# An antibody Fv against an RCK N-terminal domain

The target, from a Paenibacillus RCK N-terminal domain-containing protein: MGTNEYALVTFPNPLAVDFIRTLKYRDIPFALMVNNDRSRQEAIDRGIEHVILVDTTKRKNKAVPEISIGPVYIFEESLTLTCRYLQLCRTWTSKPVYVITQKRHPSAVYTKLGANYVIYTKGKDVSFILQKE

The starting antibody Fv: VH: EVKLVESGGGLVQPGGSLSLSCAASGFTFSDYDMTWVRQPPGKALEWLALIASEAFGSTTEYSASVKGRFTISRDNSQSILYLQMNALRAEDSATYYCTREDTDSLALDYWGQGTTLTVSS VL: DIQMTQSPASLSVSVGETVTITCRATKNIFLALAWYQQKQGRSPQLLVYAADDLADGVPSRFSGSGSGTQFSLRINSLQSEDFGNYYCQHGDDDSRTFGGGTKLEIK

The two are predicted to dock like this:
Amino acid sequence: MGTNEYALVTFPNPLAVDFIRTLKYRDIPFALMVNNDRSRQEAIDRGIEHVILVDTTKRKNKAVPEISIGPVYIFEESLTLTCRYLQLCRTWTSKPVYVITQKRHPSAVYTKLGANYVIYTKGKDVSFILQKE
Amino acid sequence: EVKLVESGGGLVQPGGSLSLSCAASGFTFSDYDMTWVRQPPGKALEWLALIASEAFGSTTEYSASVKGRFTISRDNSQSILYLQMNALRAEDSATYYCTREDTDSLALDYWGQGTTLTVSS
Amino acid sequence: DIQMTQSPASLSVSVGETVTITCRATKNIFLALAWYQQKQGRSPQLLVYAADDLADGVPSRFSGSGSGTQFSLRINSLQSEDFGNYYCQHGDDDSRTFGGGTKLEIK
């Protein structure tokens, strides 16, 4: 029996690729979340077993992932996409939701939409996020 | 106790140049994005430019209306924000405000009293 | 590019009335909206950020609301010091955009 929870990581993003490498090294189960077929195919081509395709254009989505969602890691590409992912993920899990950003977007908005942590980084190494206590 | 004081406004002929400055105190200046906003007499507020904090590499952004003519810069050791304005036009006549940007909300949480530029013959 | 449209452009009201000013964005900005007050002859002051959070020192008679593309600033029990201009504003990584303003006048 493995864990019943999967870390959820948004994809694609260069920081997400490095983060996934760390998850694999630490044997942490994870799934990728993507919002289009091209990104889904890219994840499959990388050999990722669990890929969740979501429609970020709808205000309501009745679909629930078949896997149990643990902590969520949103690697920011845009304000709009980040906010839609936050709204979706809060309906799936009560576990911590992280937004990792390299841009000047209003973190107060992300917090109000359910982010527990908003982390700014210039660097490529994001493994420190997993070093809680 | 956050304080922003603009200076350098005045009367300039079309095609002329002028440099504005803004003295900042009461906060760690280098930690904040800073902006310039103007307001022509009786008109709306118009954002002009920003310069990021040291943490964001002090990168700059400009509105289309001033790009190529105006240059924002900062001196973090003296806590001074600058705006160099070249090729001035009549439509640049306005009150110019120095503003501080809150790091979490991106809202402009502190404003100076403004300095007035008039471009006329 | 995102544009912000305020309505009404001006409004004449009496002290003690309740006022609502609206701001519309040309695309979904979620909660990324601020409101400013500018009294005549004065600099603007921040009132609201993140759509509905009051800035420090702002009286509770002010409230912000809305999300997505439509936002409102409400002033309950208007005071004489509340007359002036009101601006909404959105900002993201590389730009800031103000609305055209709403002038609030004494009737």
């Amino acid at each position: 029996m493995g864990t019943n929870e999967y870390a959820l990581v948004t994809f694609p993003n260069p920081l997400a690729v490095d983060f996934i490498r760390t998850l694999k090294y630490r044997d942490i189960p994870f799934a990728l979340m993507v919002n289009n077929d091209r990104s889904r195919q890219e994840a499959i081509d990388r050999g990722i077993e669990h890929v969740i395709l979501v429609d970020t254009t709808k205000r309501k989505n009745k679909a629930v992932p078949e896997i149990s969602i643990g902590p969520v890691y949103i690697f920011e590409e845009s304000l709009t996409l980040t906010c839609r992912y936050l709204q979706l993920c809060r309906t799936w899990t009560s576990k911590p939701v992280y937004v990792i950003t390299q841009k000047r977007h209003p973190s107060a908005v992300y917090t109000k939409l359910g982010a527990n942590y908003v982390i700014y980084t210039k660097g490529k190494d994001v493994s420190f996020i997993l070093q809680k206590e | 106790e956050v304080k922003l004081v603009e200076s350098g406004g005045g009367l300039v002929q079309p095609g002329g140049s002028l440099s504005l400055s803004c003295a900042a105190s009461g906060f760690t200046f280098s930690d904040y994005d800073m902006t310039w906003v103007r307001q022509p007499p009786g008109k709306a507020l118009e954002w002009l430019a920003l310069i990021a904090s040291e943490a964001f590499g002090s990168t700059t952004e400009y509105s289309a209306s001033v790009k190529g003519r105006f240059t924002i810069s900062r001196d973090n050791s003296q806590s001074i924000l600058y705006l160099q304005m070249n090729a001035l036009r009549a439509e640049d006549s306005a009150t110019y405000y120095c503003t501080r940007e809150d790091t979490d909300s991106l809202a402009l949480d502190y404003w100076g009293q403004g300095t007035t530029l008039t471009v006329s013959s | 590019d995102i544009q912000m449209t305020q309505s009404p452009a001006s409004l004449s009201v009496s002290v003690g009335e309740t006022v609502t000013i609206t701001c519309r964005a040309t695309k979904n900005i979620f909660l990324a909206l601020a409101w400013y007050q500018q009294k005549q002859g004065r600099s603007p002051q921040l009132l609201v950020y993140a759509a509905d959070d009051l800035a420090d020192g702002v009286p509770s008679r002010f409230s912000g609301s809305g999300s997505g593309t439509q936002f409102s600033l409400r002033i309950n029990s208007l005071q004489s010091e509340d007359f002036g201009n009101y601006y909404c504003q959105h900002g993201d990584d590389d730009s800031r955009t103000f609305g055209g303003g709403t002038k609030l006048e004494i009737k």

The site spans a helical face (L79 to Q87), a loop (K103 to P106), a helix (S107 to L113), and Y120 and K122 beyond it. Binder residues are marked HC or LC for heavy or light chain, and unmarked residues are the target's; numbering is sequential along each chain. Nothing here is measured: structures and outcomes alike are computed predictions.

Each variant is compared with the parent sequence, the best design so far.

## The helical face and the neighbouring loop

The first variant swaps LC N to T at position 28, F to L at 30 and G to L at 91. Binding is expected to fall sharply. In the parent, LC F30 lies across T80, C83, R84 and Q87, a surface that leucine may cover less well. The variant has no reliable pose in which to check this.

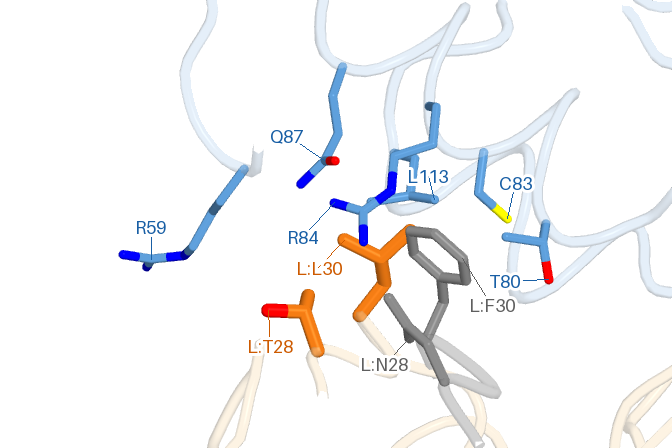
LC F30L and N28T near T80, C83, R84 and Q87, with old side chains gray, new ones orange and target residues blue. Dashes in these pictures mark polar contacts in a single prediction; a bond that most other predictions lack is treated as absent in the text.

Next come HC A to W at position 52, T to Q at 59 and D to L at 104, with LC G to V at 91. In a word, the prediction is neutral. HC Q59 loses the hydrogen bond to R104. HC L104 gives up side-chain bonding to S107 but keeps the backbone pairing with S107 and A108. New contacts from LC D92 to L79 and H105 may compensate.

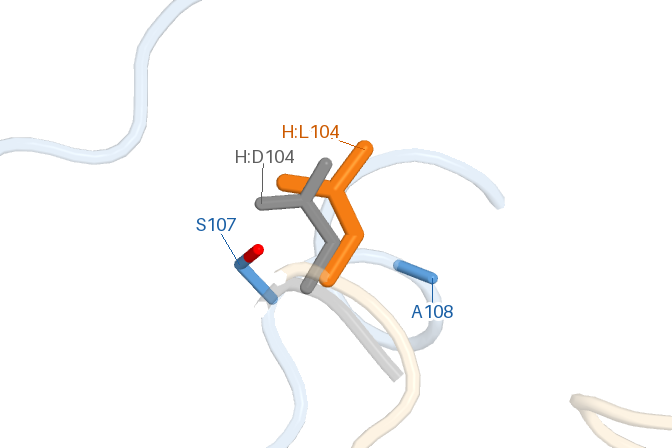
HC D104L beside S107 and A108.

Carrying HC A to L at position 55, HC L to F at 106 and LC N to G at 28, the binder is predicted to bind far worse. HC L106 normally rests against H105 and P106, where a rigid ring might not fit. Without a dependable pose, that remains a guess.

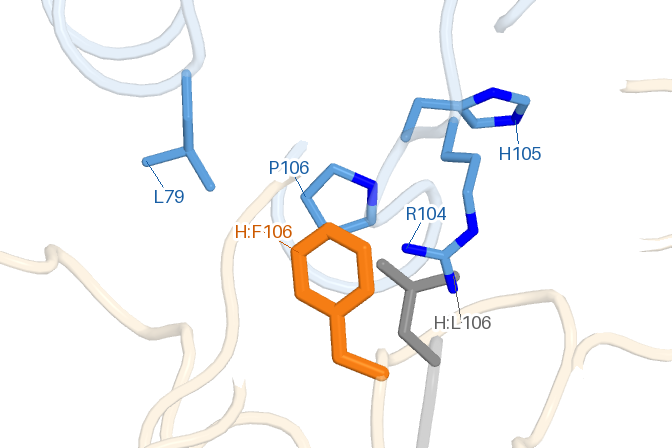
HC L106F near R104, H105 and P106.

With HC D to F at position 104, LC I to M at 29 and LC L to F at 31, binding is expected to decrease. HC F104 keeps the backbone pairing but trades side-chain hydrogen bonding for packing, while LC F31 covers V109, K112 and L113 as leucine does. LC D93 loses its contact with K103 and a bond to the R104 backbone, so the cost may lie away from the swaps.

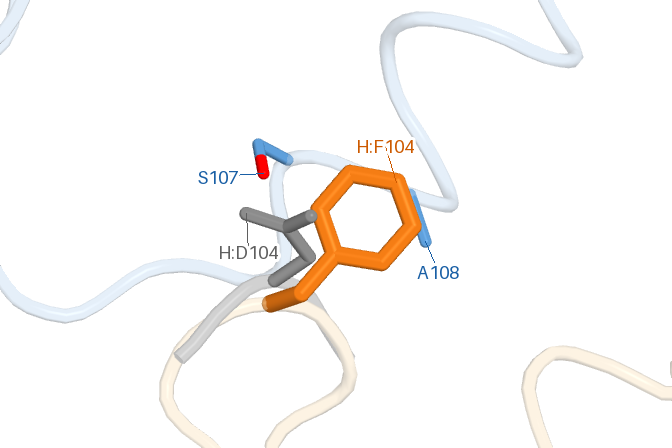
HC D104F beside S107 and A108.

## The aromatic contacts on either side

Swapping HC S to A at position 105, LC F to E at 30 and LC D to E at 53 gives a predicted outcome of worse. LC E30 forms a salt bridge with R84 but leaves Q87, and LC E53 preserves the bridge to K112. An exposed ion pair may be poor payment for a broad aromatic contact, though packing on R104 and K112 also thins.

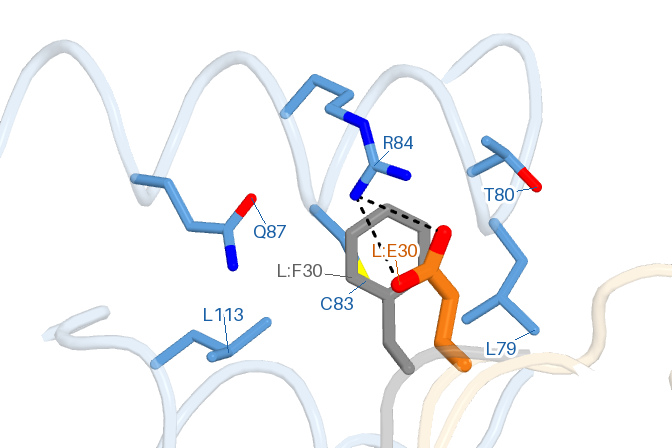
LC F30E among T80, C83, R84 and Q87.

Carrying HC F to P at position 56, LC A to V at 32 and LC D to E at 92, the binder is modelled as binding worse. Proline abandons the ring's contacts with R104 and Y120, the pose shifts, and HC A52 and HC T59 also let go of R104. New LC contacts with L79, T80 and V109 apparently cannot make up the loss.

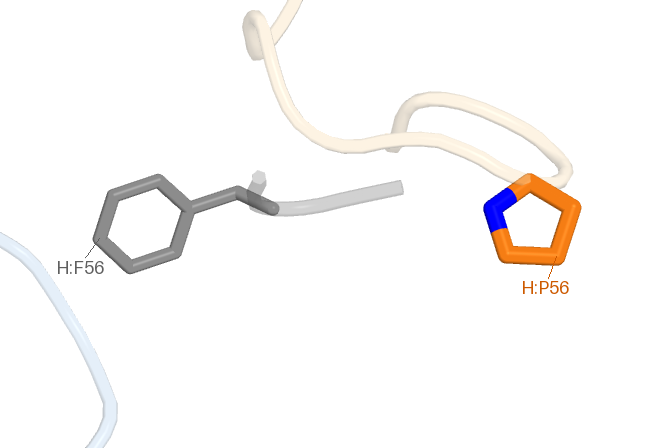
HC F56P, with the old binder laid onto the new pose and no target residue close enough to draw.

With HC S to Y at position 105, LC F to Y at 30 and LC A to W at 50, expected binding drops steeply. Small residues next to P106, A108 and K112 become large rings. Crowding is plausible, but the pose is too uncertain to show it.

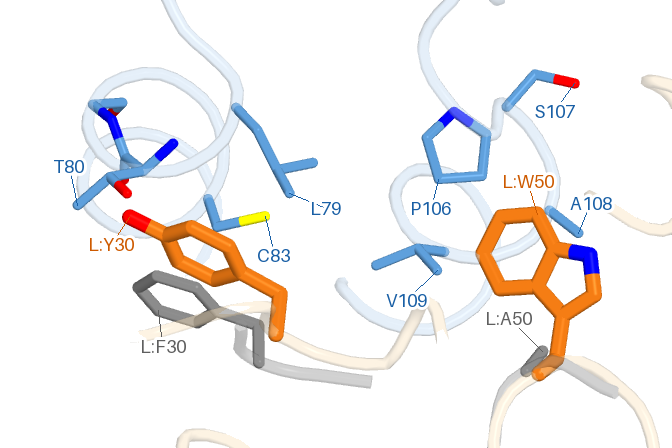
LC F30Y and A50W, with the variant laid onto the earlier design's pose, near T80, C83, A108 and V109.

## Around R104 and Y120

For HC D to S at position 33, F to Q at 56 and L to D at 106, the prediction comes down to worse. HC S33 gives up the salt bridge to R104, and HC D106 keeps P106 but loses H105. HC Q56 still reaches R104 and Y120, and HC L50 now meets R104. Replacing hydrophobic side chains with polar ones probably makes these contacts less rewarding.

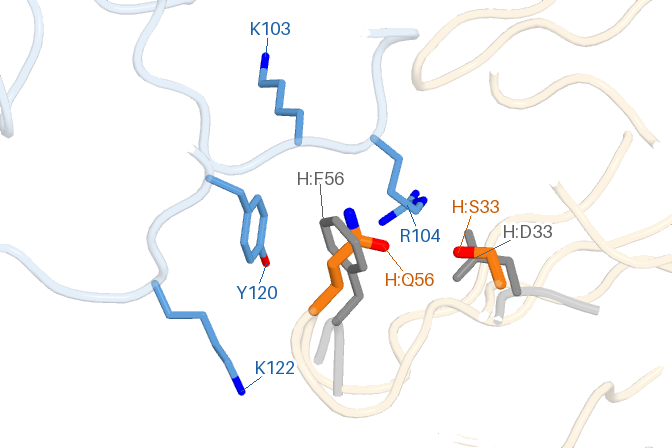
HC F56Q and D33S near K103, R104 and Y120.

Carrying HC L to I at position 50, LC I to N at 29 and LC D to Y at 92, the binder is predicted to bind much more weakly. The original residues hardly engage the target and the variant has no trustworthy pose, so contacts offer no explanation.

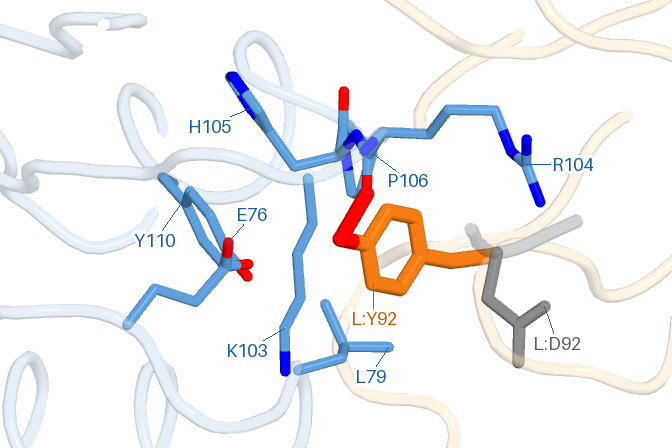
LC D92Y near L79, R104, H105 and P106.

With HC F to M at position 56, G to M at 57 and S to G at 105, plus LC D to E at 53, binding is expected to decline. HC M56 reaches K103 as well as R104 and Y120, and LC E53 holds K112. HC M57 and HC G105 make no lasting contact, and LC A50 leaves K112. A flexible methionine may be a costlier partner to hold in place than a ring.

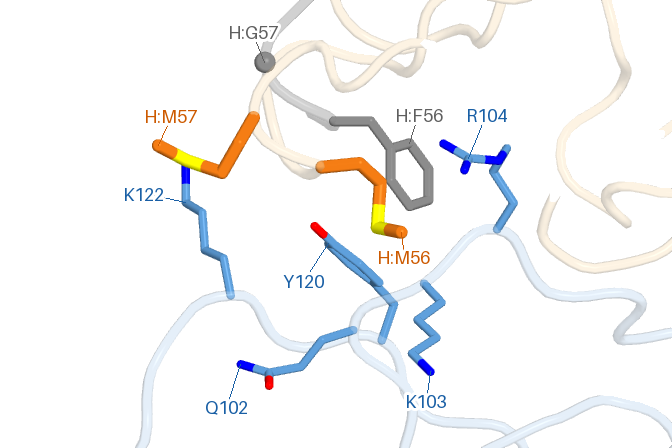
HC F56M and G57M near K103, R104, Y120 and K122.

Swapping HC F to P at position 56 and G to D at 57, with LC F to L at 30 and D to M at 52, earns a predicted verdict of far worse. No credible pose emerges. Removing the rings on either side of the site, along with a charge that pairs with K112, probably takes away too much at once.

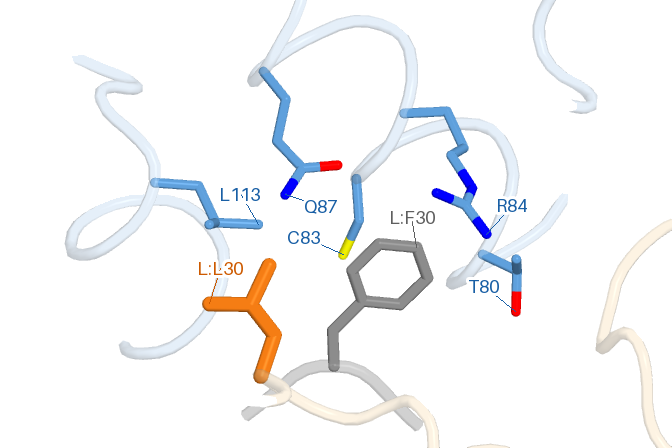
LC F30L beside T80, C83, R84 and Q87.

Carrying HC D to S at position 33, A to L at 55 and F to Y at 56, the binder is predicted to bind better, and this variant becomes the parent. HC L55 adds packing on Y120 while keeping the backbone bond to K122, and HC Y56 extends the ring's reach to K103. R104 loses HC D33, HC A52 and HC T59 as partners but gains HC L50 and a salt bridge from HC E101. The swaps at HC 33 and HC 55 each appear earlier in poorer variants, so their value seems to depend on their company.

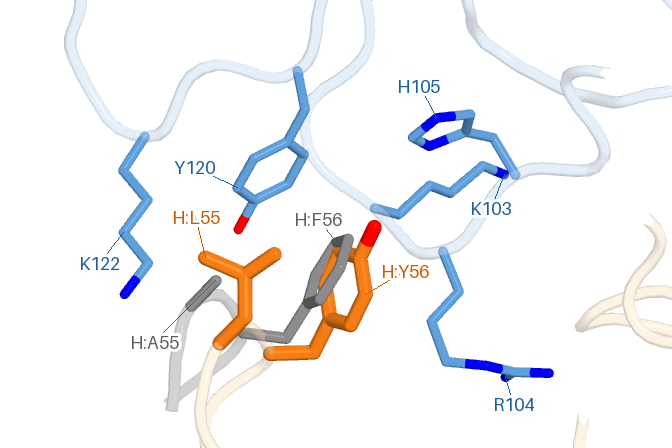
HC F56Y and A55L near K103, R104, Y120 and K122.

## The basic residues from K103 to K122

With HC S to D at position 33, HC L to I at 55 and LC A to L at 50, binding is expected to decrease. HC D33 regains its salt bridge, and LC L50 spreads over A108, V109 and K112. However, HC I55 only grazes Y120 and K122, HC Y56 leaves K103, and HC L50 leaves R104. These losses seem to outweigh the gains.

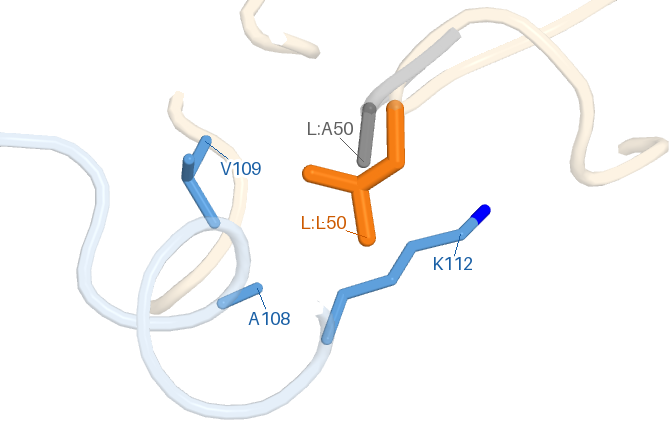
LC A50L beside A108, V109 and K112.

For HC S to G at position 58 and A to S at 107, with LC D to S at 93 and R to I at 96, the prediction in a word is better, and all are carried forward. LC I96 removes a positive charge close to R104, plausibly relieving repulsion. LC S93 forfeits the parent's salt bridge to K103 but still packs there and makes a backbone hydrogen bond to R104, as does LC D92. Neither HC swap touches the target steadily, and no swap can be credited alone.

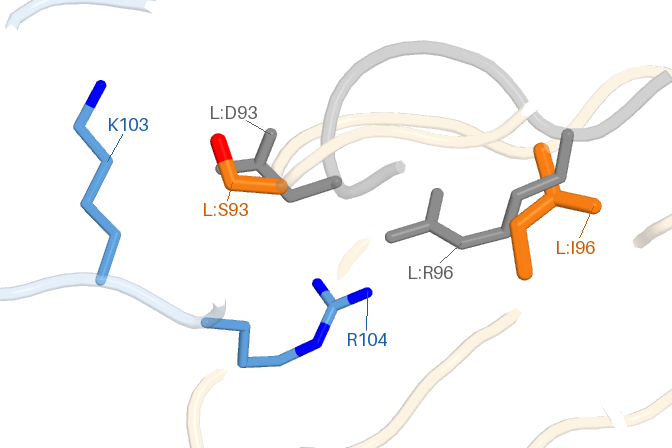
LC D93S and R96I near K103 and R104.

Carrying HC L to A at position 55, HC Y to Q at 56 and LC S to D at 93, the binder is modelled as binding far worse. HC A55 keeps only its bond to K122, HC Q56 keeps only R104, and LC D93 turns from K103 toward R104 and H105. Leaving Y120 and K103 uncovered is a likely cause.

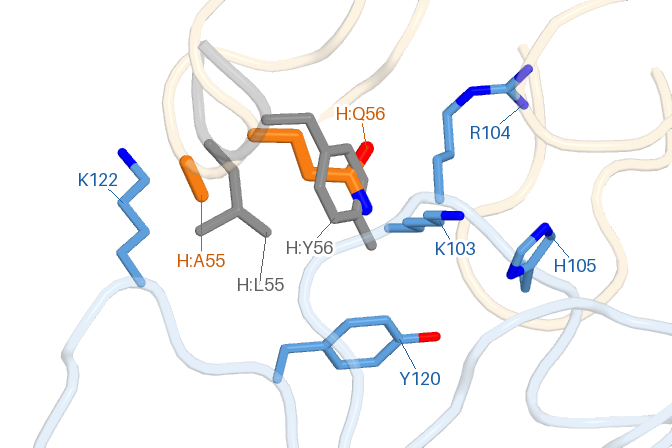
HC Y56Q and L55A near K103, R104, Y120 and K122.

With HC L to I at position 50, A to S at 52 and L to I at 55, plus LC D to F at 53, expected binding falls a long way. The isoleucines preserve their contacts, and HC S52 settles against R104. LC F53 replaces a salt bridge to K112 with packing, and LC A50 loses its backbone bond there, which suggests that this lysine prefers polar partners.

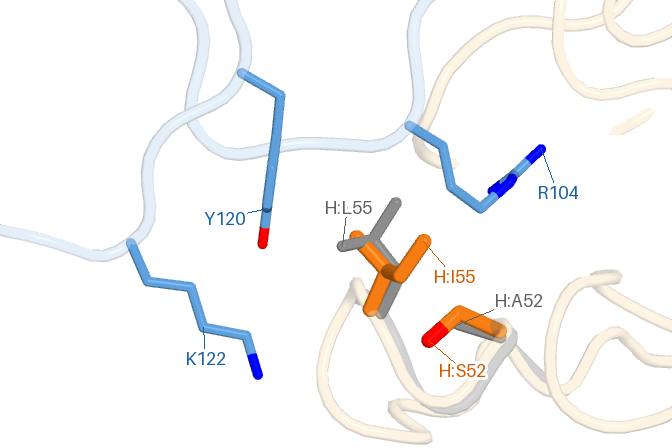
HC L55I and A52S near R104, Y120 and K122.

## The whole interface

The best design overall carries HC S33, HC L55, HC Y56, HC G58, HC S107, LC S93 and LC I96. It is predicted to bind far better than the start, with a confidently modelled interface.

Its sequence: VH: EVKLVESGGGLVQPGGSLSLSCAASGFTFSDYSMTWVRQPPGKALEWLALIASELYGGTTEYSASVKGRFTISRDNSQSILYLQMNALRAEDSATYYCTREDTDSLSLDYWGQGTTLTVSS VL: DIQMTQSPASLSVSVGETVTITCRATKNIFLALAWYQQKQGRSPQLLVYAADDLADGVPSRFSGSGSGTQFSLRINSLQSEDFGNYYCQHGDSDSITFGGGTKLEIK

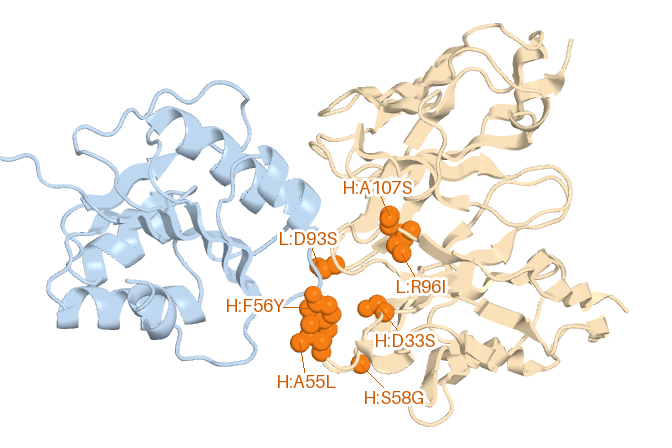
The final complex, with the target pale blue, the binder pale orange and side chains that differ from the start as orange spheres.

Because the swaps come in groups, the preferences at single positions are inferences. The predictions favor surrounding R104 with an acid at HC 101, packing from HC L50 and HC Y56, and backbone bonds from LC 92 and LC 93, with no positive charge at LC 96. Leucine at HC 55 and the ring at HC 56 cover Y120, and the ring also reaches K103. HC L106 suits H105 and P106, while HC 104 pairs with S107 and A108 largely through its backbone.

On the helices, the predictions favor phenylalanine at LC 30, leucine at LC 31, and aspartates at LC 52 and LC 53 facing K112. They disfavor combinations that remove the rings at LC 30 or HC 56, strip the acids from K112, or put bulky side chains at LC 50 or HC 105.